# Variants of a minibinder against a metal-dependent transcriptional regulator

The target is a metal-dependent transcriptional regulator from Thermoprotei, or possibly one domain of it.

Target sequence: MSKSDRKADRYKLTKSLEDYMRAIHIINKRKKVVRVKDIAKLLKVKPSSVTFSLKKLSEMGLIEYEKHGYIDLTERGLRVANKLSNRYRSIEYFLERILGLPREIAETDACSMEHYLHDETVDRIRKFVKFIEETPEKMELINEFSNYYKRKTSS

Starting binder, the first template: MTIEELFFEFAAAFGYNDRSSPEVREYLRKLLPFLEKMDNPDDDLSDEEFDEFLDLYSALVAFLRAAA

Co-folded model of the target and the binder:
């Protein structure tokens, strides 16, 4: 068990509950206020389903209900949401910008992979992207790869 | 999933698996109108109704923990 995962492992989240944490975090970045219907709209689920998941998260100390049906991440919830958001972005960026996958595929696959990858794998992906983007010479390698797979697909 | 199925899945997450319990079914009966109103696109809970809903939910959780 990696040291970086110890606190997160105290509240082992299902993939579904992780999706809710990410949704709350995304909405909170765009708006000051998060409501059940905002989450339902983003995740394309019924509001009643949202309330069951939010109550579970509240009992885990990751969110709290505020006055007027507003939902806030707790301090712990924010740390969890930031980790999930960073993992997703790192994977999505790699798939789209480095491997050259269409955005829809990259987003779908990043969502699917995020829950199952070890932290070390995601960290190495992030570091590889930074390494490639360090210089124009290394970025040129990515362009060459793009040309390579396009030629093989066409033939 | 129906609301009833989600409700008992939620109760099971607290270790409560007695689907025939009169007390648990009374909580479902009380929660159901709120949940159905939320799911109706032409409707919404008022702030007061949402607070009532949350109180009922908290009472349910307290019951489930005591009974589990």
């Amino acid at each position: 068990m990696s040291k970086s995962d110890r606190k997160a492992d105290r509240y082992k989240l299902t993939k579904s509950l992780e999706d809710y944490m990410r949704a709350i975090h995304i909405i909170n970045k765009r708006k000051k206020v998060v409501r059940v219907k905002d989450i339902a709209k983003l995740l394309k689920v019924k509001p009643s389903s949202v309330t069951f998941s939010l109550k579970k998260l509240s009992e885990m100390g990751l969110i709290e209900y505020e006055k007027h049906g507003y939902i806030d991440l707790t301090e712990r919830g924010l740390r969890v949401a930031n980790k999930l958001s960073n993992r997703y972005r790192s994977i999505e960026y790699f798939l789209e910008r480095i491997l050259g996958l269409p955005r829809e595929i990259a987003e779908t696959d990043a969502c699917s992979m995020e829950h199952y990858l070890h932290d070390e794998t995601v960290d190495r992906i992030r570091k590889f992207v930074k390494f490639i983007e360090e210089t124009p010479e290394k970025m040129e390698l990515i362009n060459e790869f793009s040309n390579y797979y396009k030629r093989k697909t066409s033939s | 999933m129906t609301i009833e199925e989600l409700f008992f899945e939620f109760a099971a997450a607290f270790g409560y698996n007695d689907r025939s319990s009169p007390e648990v079914r009374e909580y479902l009966r009380k929660l159901l109108p709120f949940l159905e109103k939320m799911d109706n696109p032409d409707d919404d809970l008022s702030d007061e109704e949402f607070d009532e809903f949350l109180d009922l939910y908290s009472a349910l959780v307290a019951f489930l923990r005591a009974a589990a």

All structures and outcomes described here are computed rather than measured, and real binding may differ.

1. What do F7W and F10Y in the binder's first helix do alongside F53H in its third? They are predicted to impair binding. In the template, all three phenylalanines lie against the target: Phe7 on Phe52, Phe10 on Phe52, Lys55 and Lys56, and Phe53 on Thr51. Larger or more polar rings may suit this patch less well, but the mutant cannot be placed reliably.

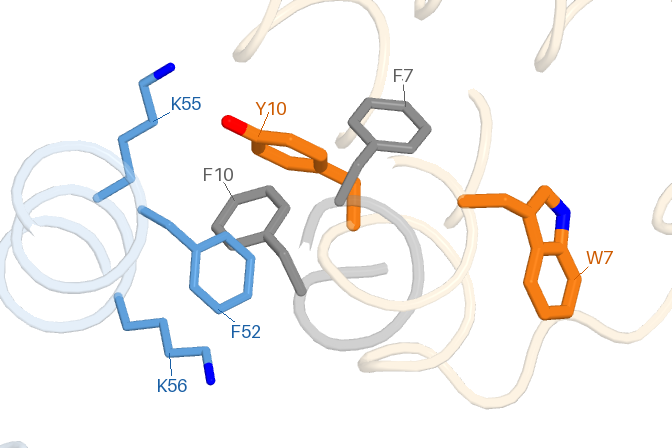
F10Y and F7W near target Phe52, Lys55 and Lys56, with old side chains gray, new ones orange and target residues blue. These views use one predicted model apiece and draw its polar contacts as dashes; the text goes by what most predictions agree on, which may be fewer bonds.

2. How does F7W fare with D44P in a loop and R65E in helix 3? The design ranks far lower, and its position on the target is uncertain. The template has salt bridges from Asp44 to target Lys37 and from Arg65 to target Glu59. Proline removes one charge and glutamate reverses the other, though no single mutation can be blamed.

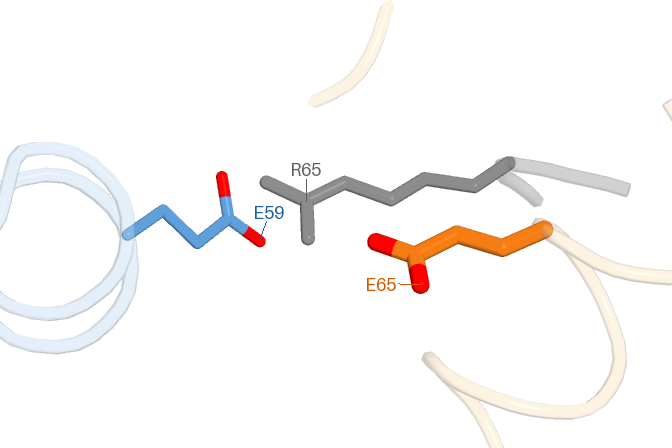
R65E beside target Glu59.

3. What happens with F10W alone? Predicted binding is greatly reduced, leaving no dependable model of the complex. Binder Phe10 sits among target Phe52, Lys55 and Lys56, where an aromatic ring and the lysines' carbon chains offer a greasy surface. Tryptophan is probably too bulky for that space.

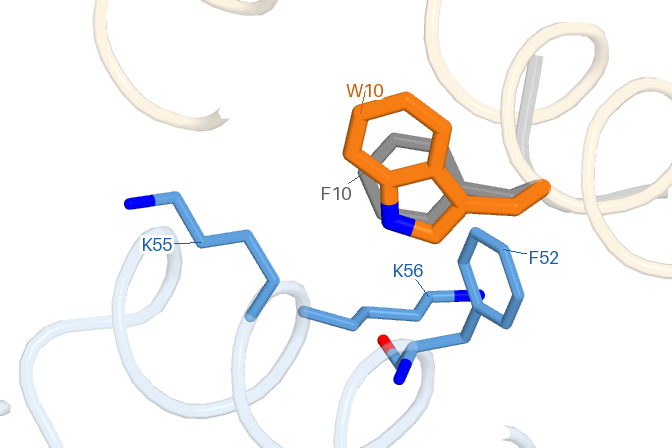
F10W among target Phe52, Lys55 and Lys56.

4. Where does a design with L35V and D39K in helix 2, plus R65H, rank? It scores far below the template and has no settled placement. Binder Leu35 originally covers target Ser48 and Phe52, while Asp39 touches target Lys46 and hydrogen bonds to the side chain and backbone of Ser48. A lysine at 39 cannot accept hydrogen bonds and may repel Lys46.

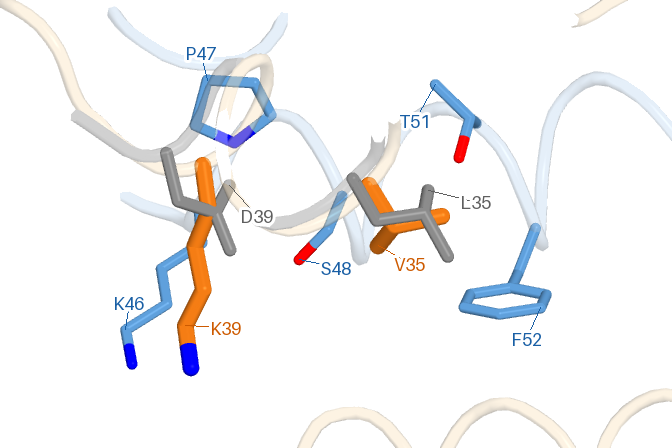
D39K and L35V, overlaid on the template's pose, with target Lys46, Pro47, Ser48, Thr51 and Phe52.

5. What comes of I3Y in helix 1, S21N in a loop and F50W in helix 3? Predicted binding is greatly improved, and this design becomes the template. Binder Trp50 keeps the old ring's contacts with target Val36 and Gly69 and trades Tyr65 for His68. Binder Tyr3 only grazes target Ser48, and position 21 has no lasting contact before or after. Elsewhere, binder Asp51 gains a hydrogen bond to the backbone of target His68 as Asp47 loses its bond to that residue, and binder Met38 reaches target Pro47 and Ser48. The broader ring plausibly fits the target's loop better, although its effect is not isolated.

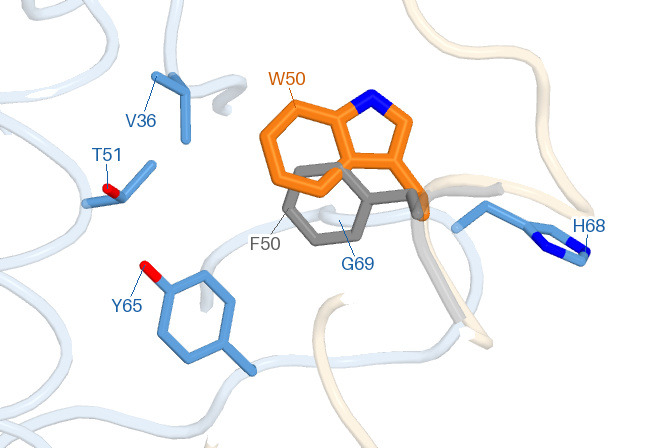
F50W with target Val36, Thr51, Tyr65, His68 and Gly69.

6. How does V61K in helix 3 affect this template? It is predicted to impair binding severely. Binder Val61 rests on target Lys55, whereas Lys61 forms a salt bridge with target Glu59, and binder Tyr57 loses touch with target Phe52. The new charge pair apparently cannot repay the lost packing and the cost of a positive charge near Lys55.

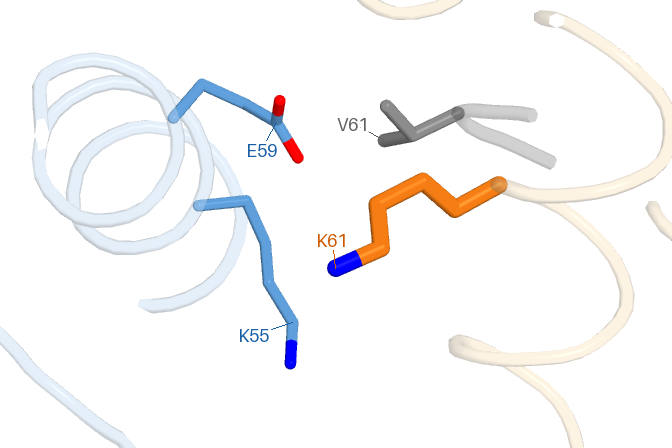
V61K with target Lys55 and Glu59.

7. What about F7L, M38F and W50V, one in each helix? The design ranks far lower, with no trustworthy bound arrangement. Valine probably cannot span the target's Val36, His68 and Gly69 as Trp50 does. A rigid ring may also fit target Pro47 and Ser48 less well than the binder's flexible Met38.

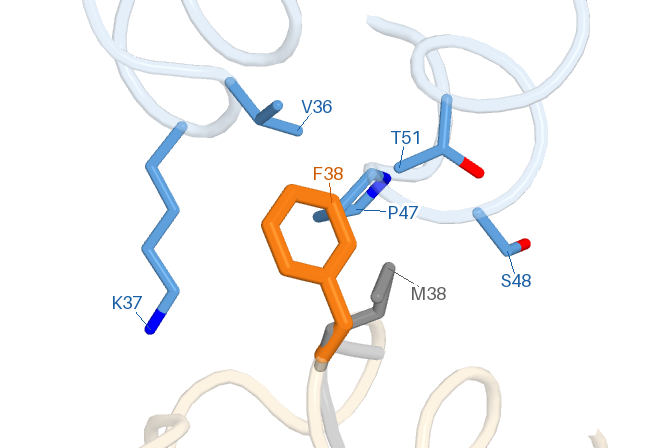
M38F, overlaid on the template's pose, with target Val36, Lys37, Pro47, Ser48 and Thr51.

8. Does L35H in helix 2 make a difference? Predicted binding is essentially unchanged, so the template keeps leucine. Histidine preserves the packing on target Ser48 and Phe52 and adds a hydrogen bond to Thr51. That bond may merely offset the cost of taking a polar ring out of water.

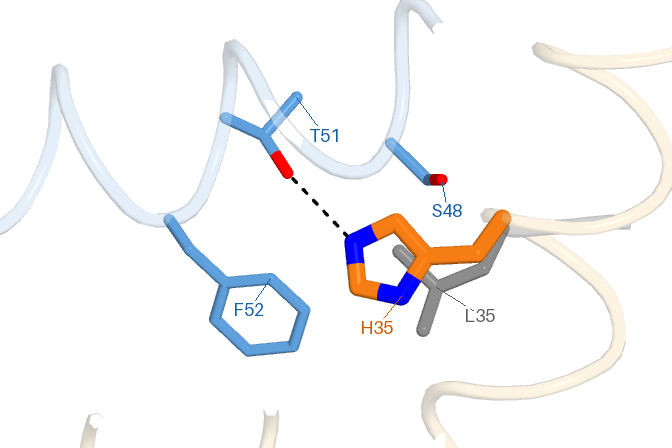
L35H with target Ser48, Thr51 and Phe52.

9. What does the loop mutation D44S do? The design ranks about level and is not carried forward. Serine gives up the salt bridge and packing that binder Asp44 makes with target Lys37, which suggests that this pairing contributes little.

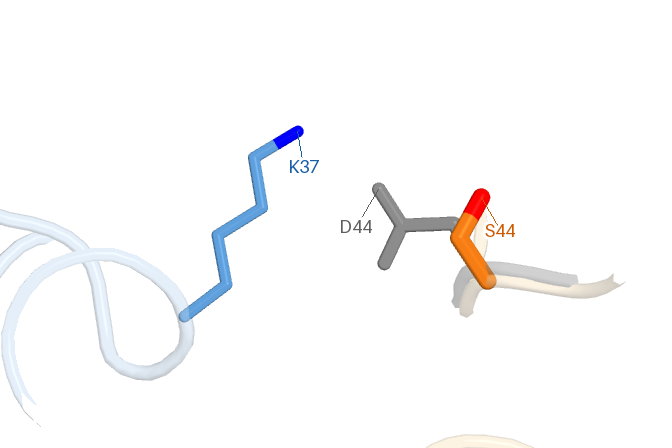
D44S beside target Lys37.

10. How do F7R, M38Y and D51V fare together? They score far below the template, and the new contacts cannot be read reliably. Valine cannot make binder Asp51's hydrogen bonds to target His68. Arginine also brings a charge near target Phe52, and tyrosine adds bulk near Pro47 and Ser48, so any of the three could contribute.

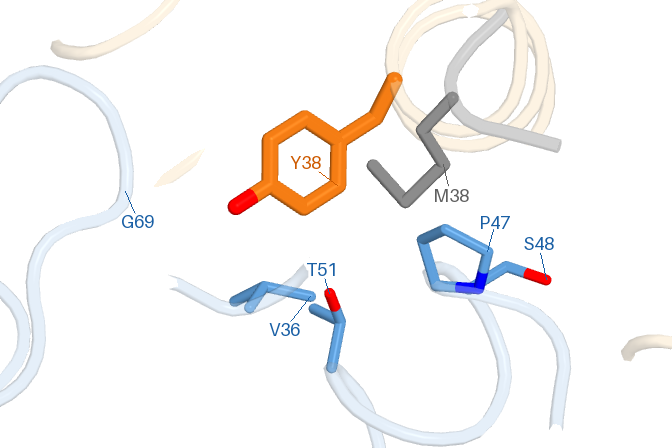
M38Y with target Val36, Pro47, Ser48, Thr51 and Gly69.

11. What follows from F10Y with D51R and S58A in helix 3? Predicted binding is reduced. Binder Tyr10 stays on target Phe52 and hydrogen bonds to Glu59, but leaves Lys55, which binder position 58 also stops brushing. Binder Arg51 loses hold of target His68, although Asp47 regains a hydrogen bond there. The new bonds seem not to cover the losses.

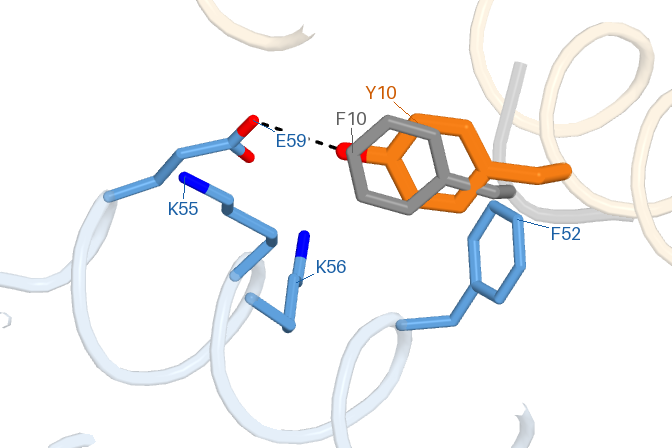
F10Y with target Phe52, Lys55, Lys56 and Glu59.

12. Where do F7M, D44Y and R65N leave the design? It ranks lower. The three positions lose their respective contacts with target Phe52, Lys37 and Glu59, while binder Glu9 comes to touch Phe52. Since D44S is tolerated, the losses at 7 and 65 are likelier causes than the missing bridge to Lys37.

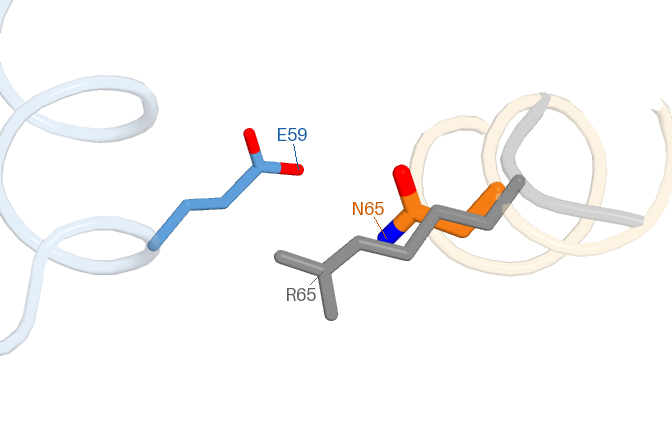
R65N beside target Glu59.

13. What if F10Y comes with D51G and R65V? This combination is predicted to impair binding greatly. Binder Tyr10 retains only target Phe52, Gly51 exchanges the bonds to target His68 for a faint touch on Lys67, and Val65 cannot pair with target Glu59. Losing polar contacts toward both ends of helix 3 may explain much of the drop.

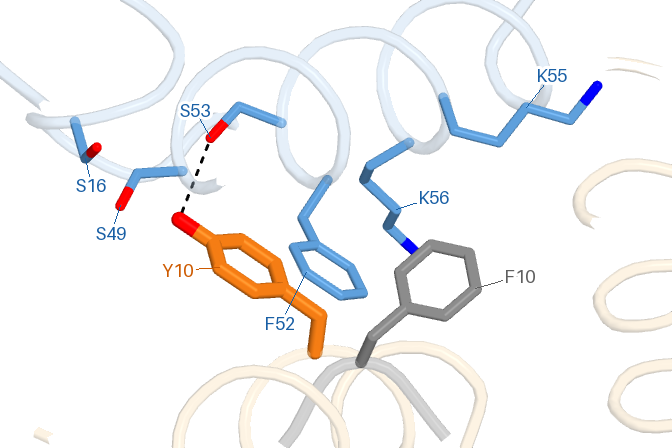
F10Y with target Ser16, Ser49, Phe52, Ser53, Lys55 and Lys56.

14. How does the binder respond to Y3V, F14K and F53A? Predicted binding is sharply reduced, and no clear docking emerges. In the template, Phe14 lies against target Glu59 and Phe53 against target Thr51, while Tyr3 skims target Ser48. Removing three rings probably costs packing and may also loosen the binder's own fold.

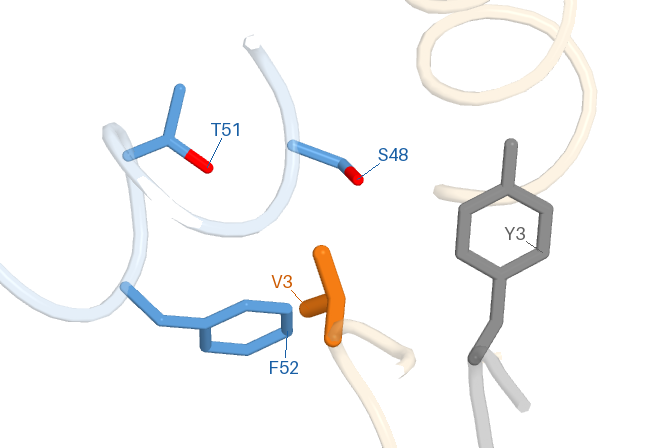
Y3V, overlaid on the template's pose, with target Ser48, Thr51 and Phe52.

15. What is the effect of D47K, a charge reversal early in helix 3? The design scores about the same as the template, which stays. Lysine leans on target His68 just as aspartate does, so this contact seems indifferent to the sign of the charge.

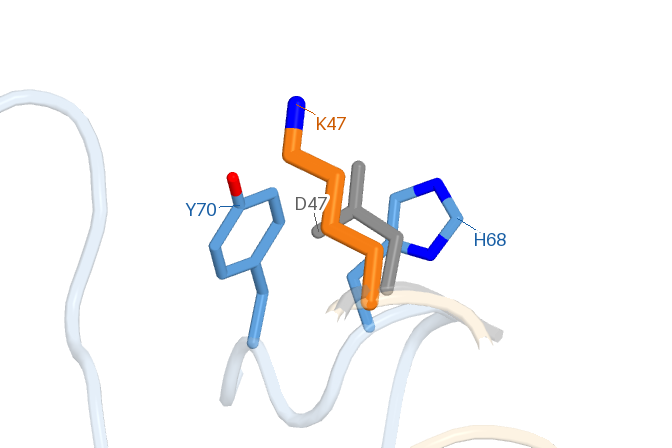
D47K with target His68 and Tyr70.

16. How does D44Q compare? Predicted binding is about unchanged, and the mutation is not kept. Glutamine makes only a glancing contact with target Lys37, again suggesting that the salt bridge is dispensable.

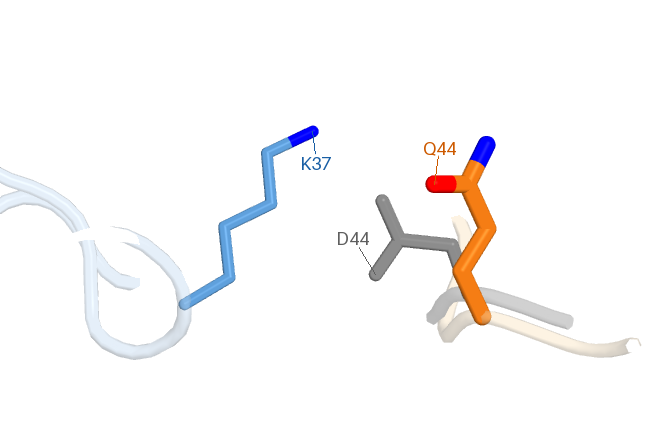
D44Q beside target Lys37.

17. What results from L6V, D39L and D47S? The design ranks far lower and cannot be positioned with confidence. Leucine cannot reproduce binder Asp39's hydrogen bonds to target Ser48, and valine may fall short of target Phe52, which binder Leu6 reaches. These are likelier causes than the change at binder position 47, which tolerates lysine.

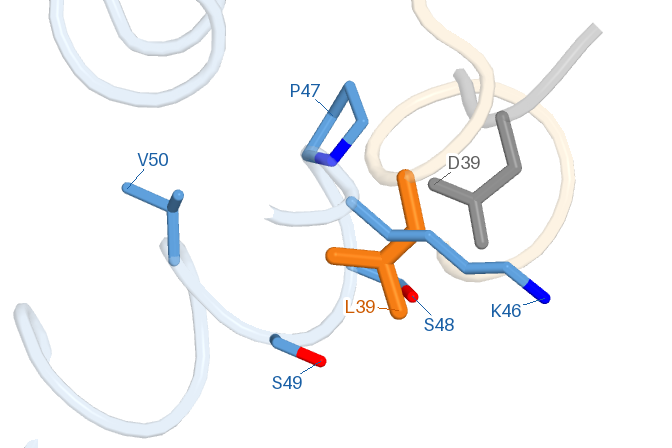
D39L, overlaid on the template's pose, with target Lys46, Pro47, Ser48, Ser49 and Val50.

18. What does R65H do by itself? It leaves predicted binding about where it was, and the template keeps arginine. A hydrogen bond to target Glu59 replaces the salt bridge and appears to suffice. This points toward L35V or D39K as the source of the drop in design 4.

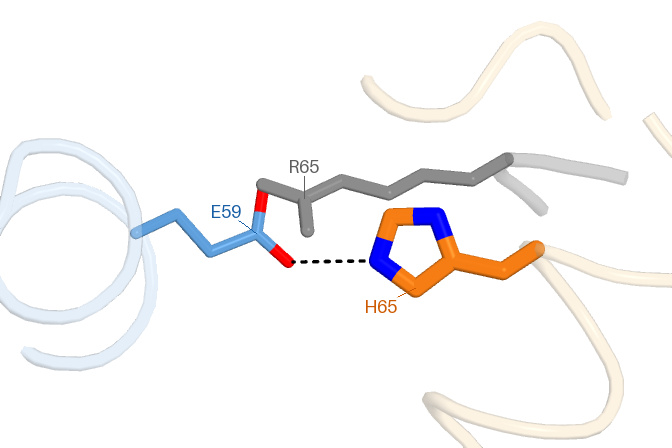
R65H beside target Glu59.

19. How does Y57M in helix 3 fare? It is predicted to improve binding and is carried forward. Methionine keeps tyrosine's contacts with target Phe52 and Lys55 but releases Thr51. Meanwhile binder Leu6 reaches target Ser49, and binder Ala13 meets target Lys56. The slimmer, flexible side chain may let helix 1 settle closer.

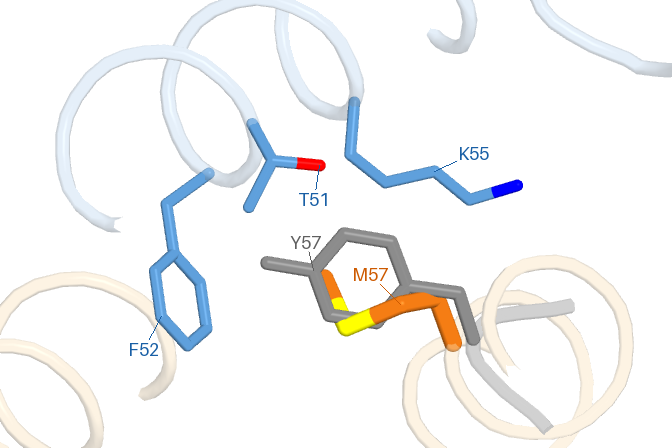
Y57M with target Thr51, Phe52 and Lys55.

Design 19 is the best overall. It carries I3Y, S21N, F50W and Y57M, ranks far higher than the start, and has a confidently modelled interface.

Final sequence: MTYEELFFEFAAAFGYNDRSNPEVREYLRKLLPFLEKMDNPDDDLSDEEWDEFLDLMSALVAFLRAAA

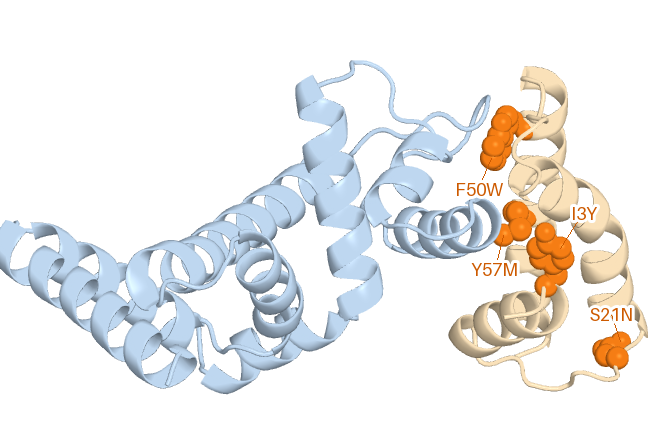
The final complex, with the target pale blue, the binder pale orange and side chains that differ from the start as orange spheres.

The predictions favor a largely hydrophobic face over target Phe52 and Lys55, built from binder Leu6, Phe7, Phe10, Leu35, Met57 and Val61. Single mutations give the firmest guidance: prefer phenylalanine to tryptophan at 10, methionine to tyrosine at 57, and valine to lysine at 61.

Around this face, they favor binder Trp50 and Asp51 against the target's His68 loop, and a flexible Met38 and hydrogen-bonding Asp39 at target Ser48, though this evidence comes from combined mutations. Either arginine or histidine at binder position 65 can partner target Glu59. Binder positions 44 and 47 tolerate changes in charge, and 35 accepts histidine. Above all, the predictions argue against crowding the central patch or giving up its packing for a new salt bridge.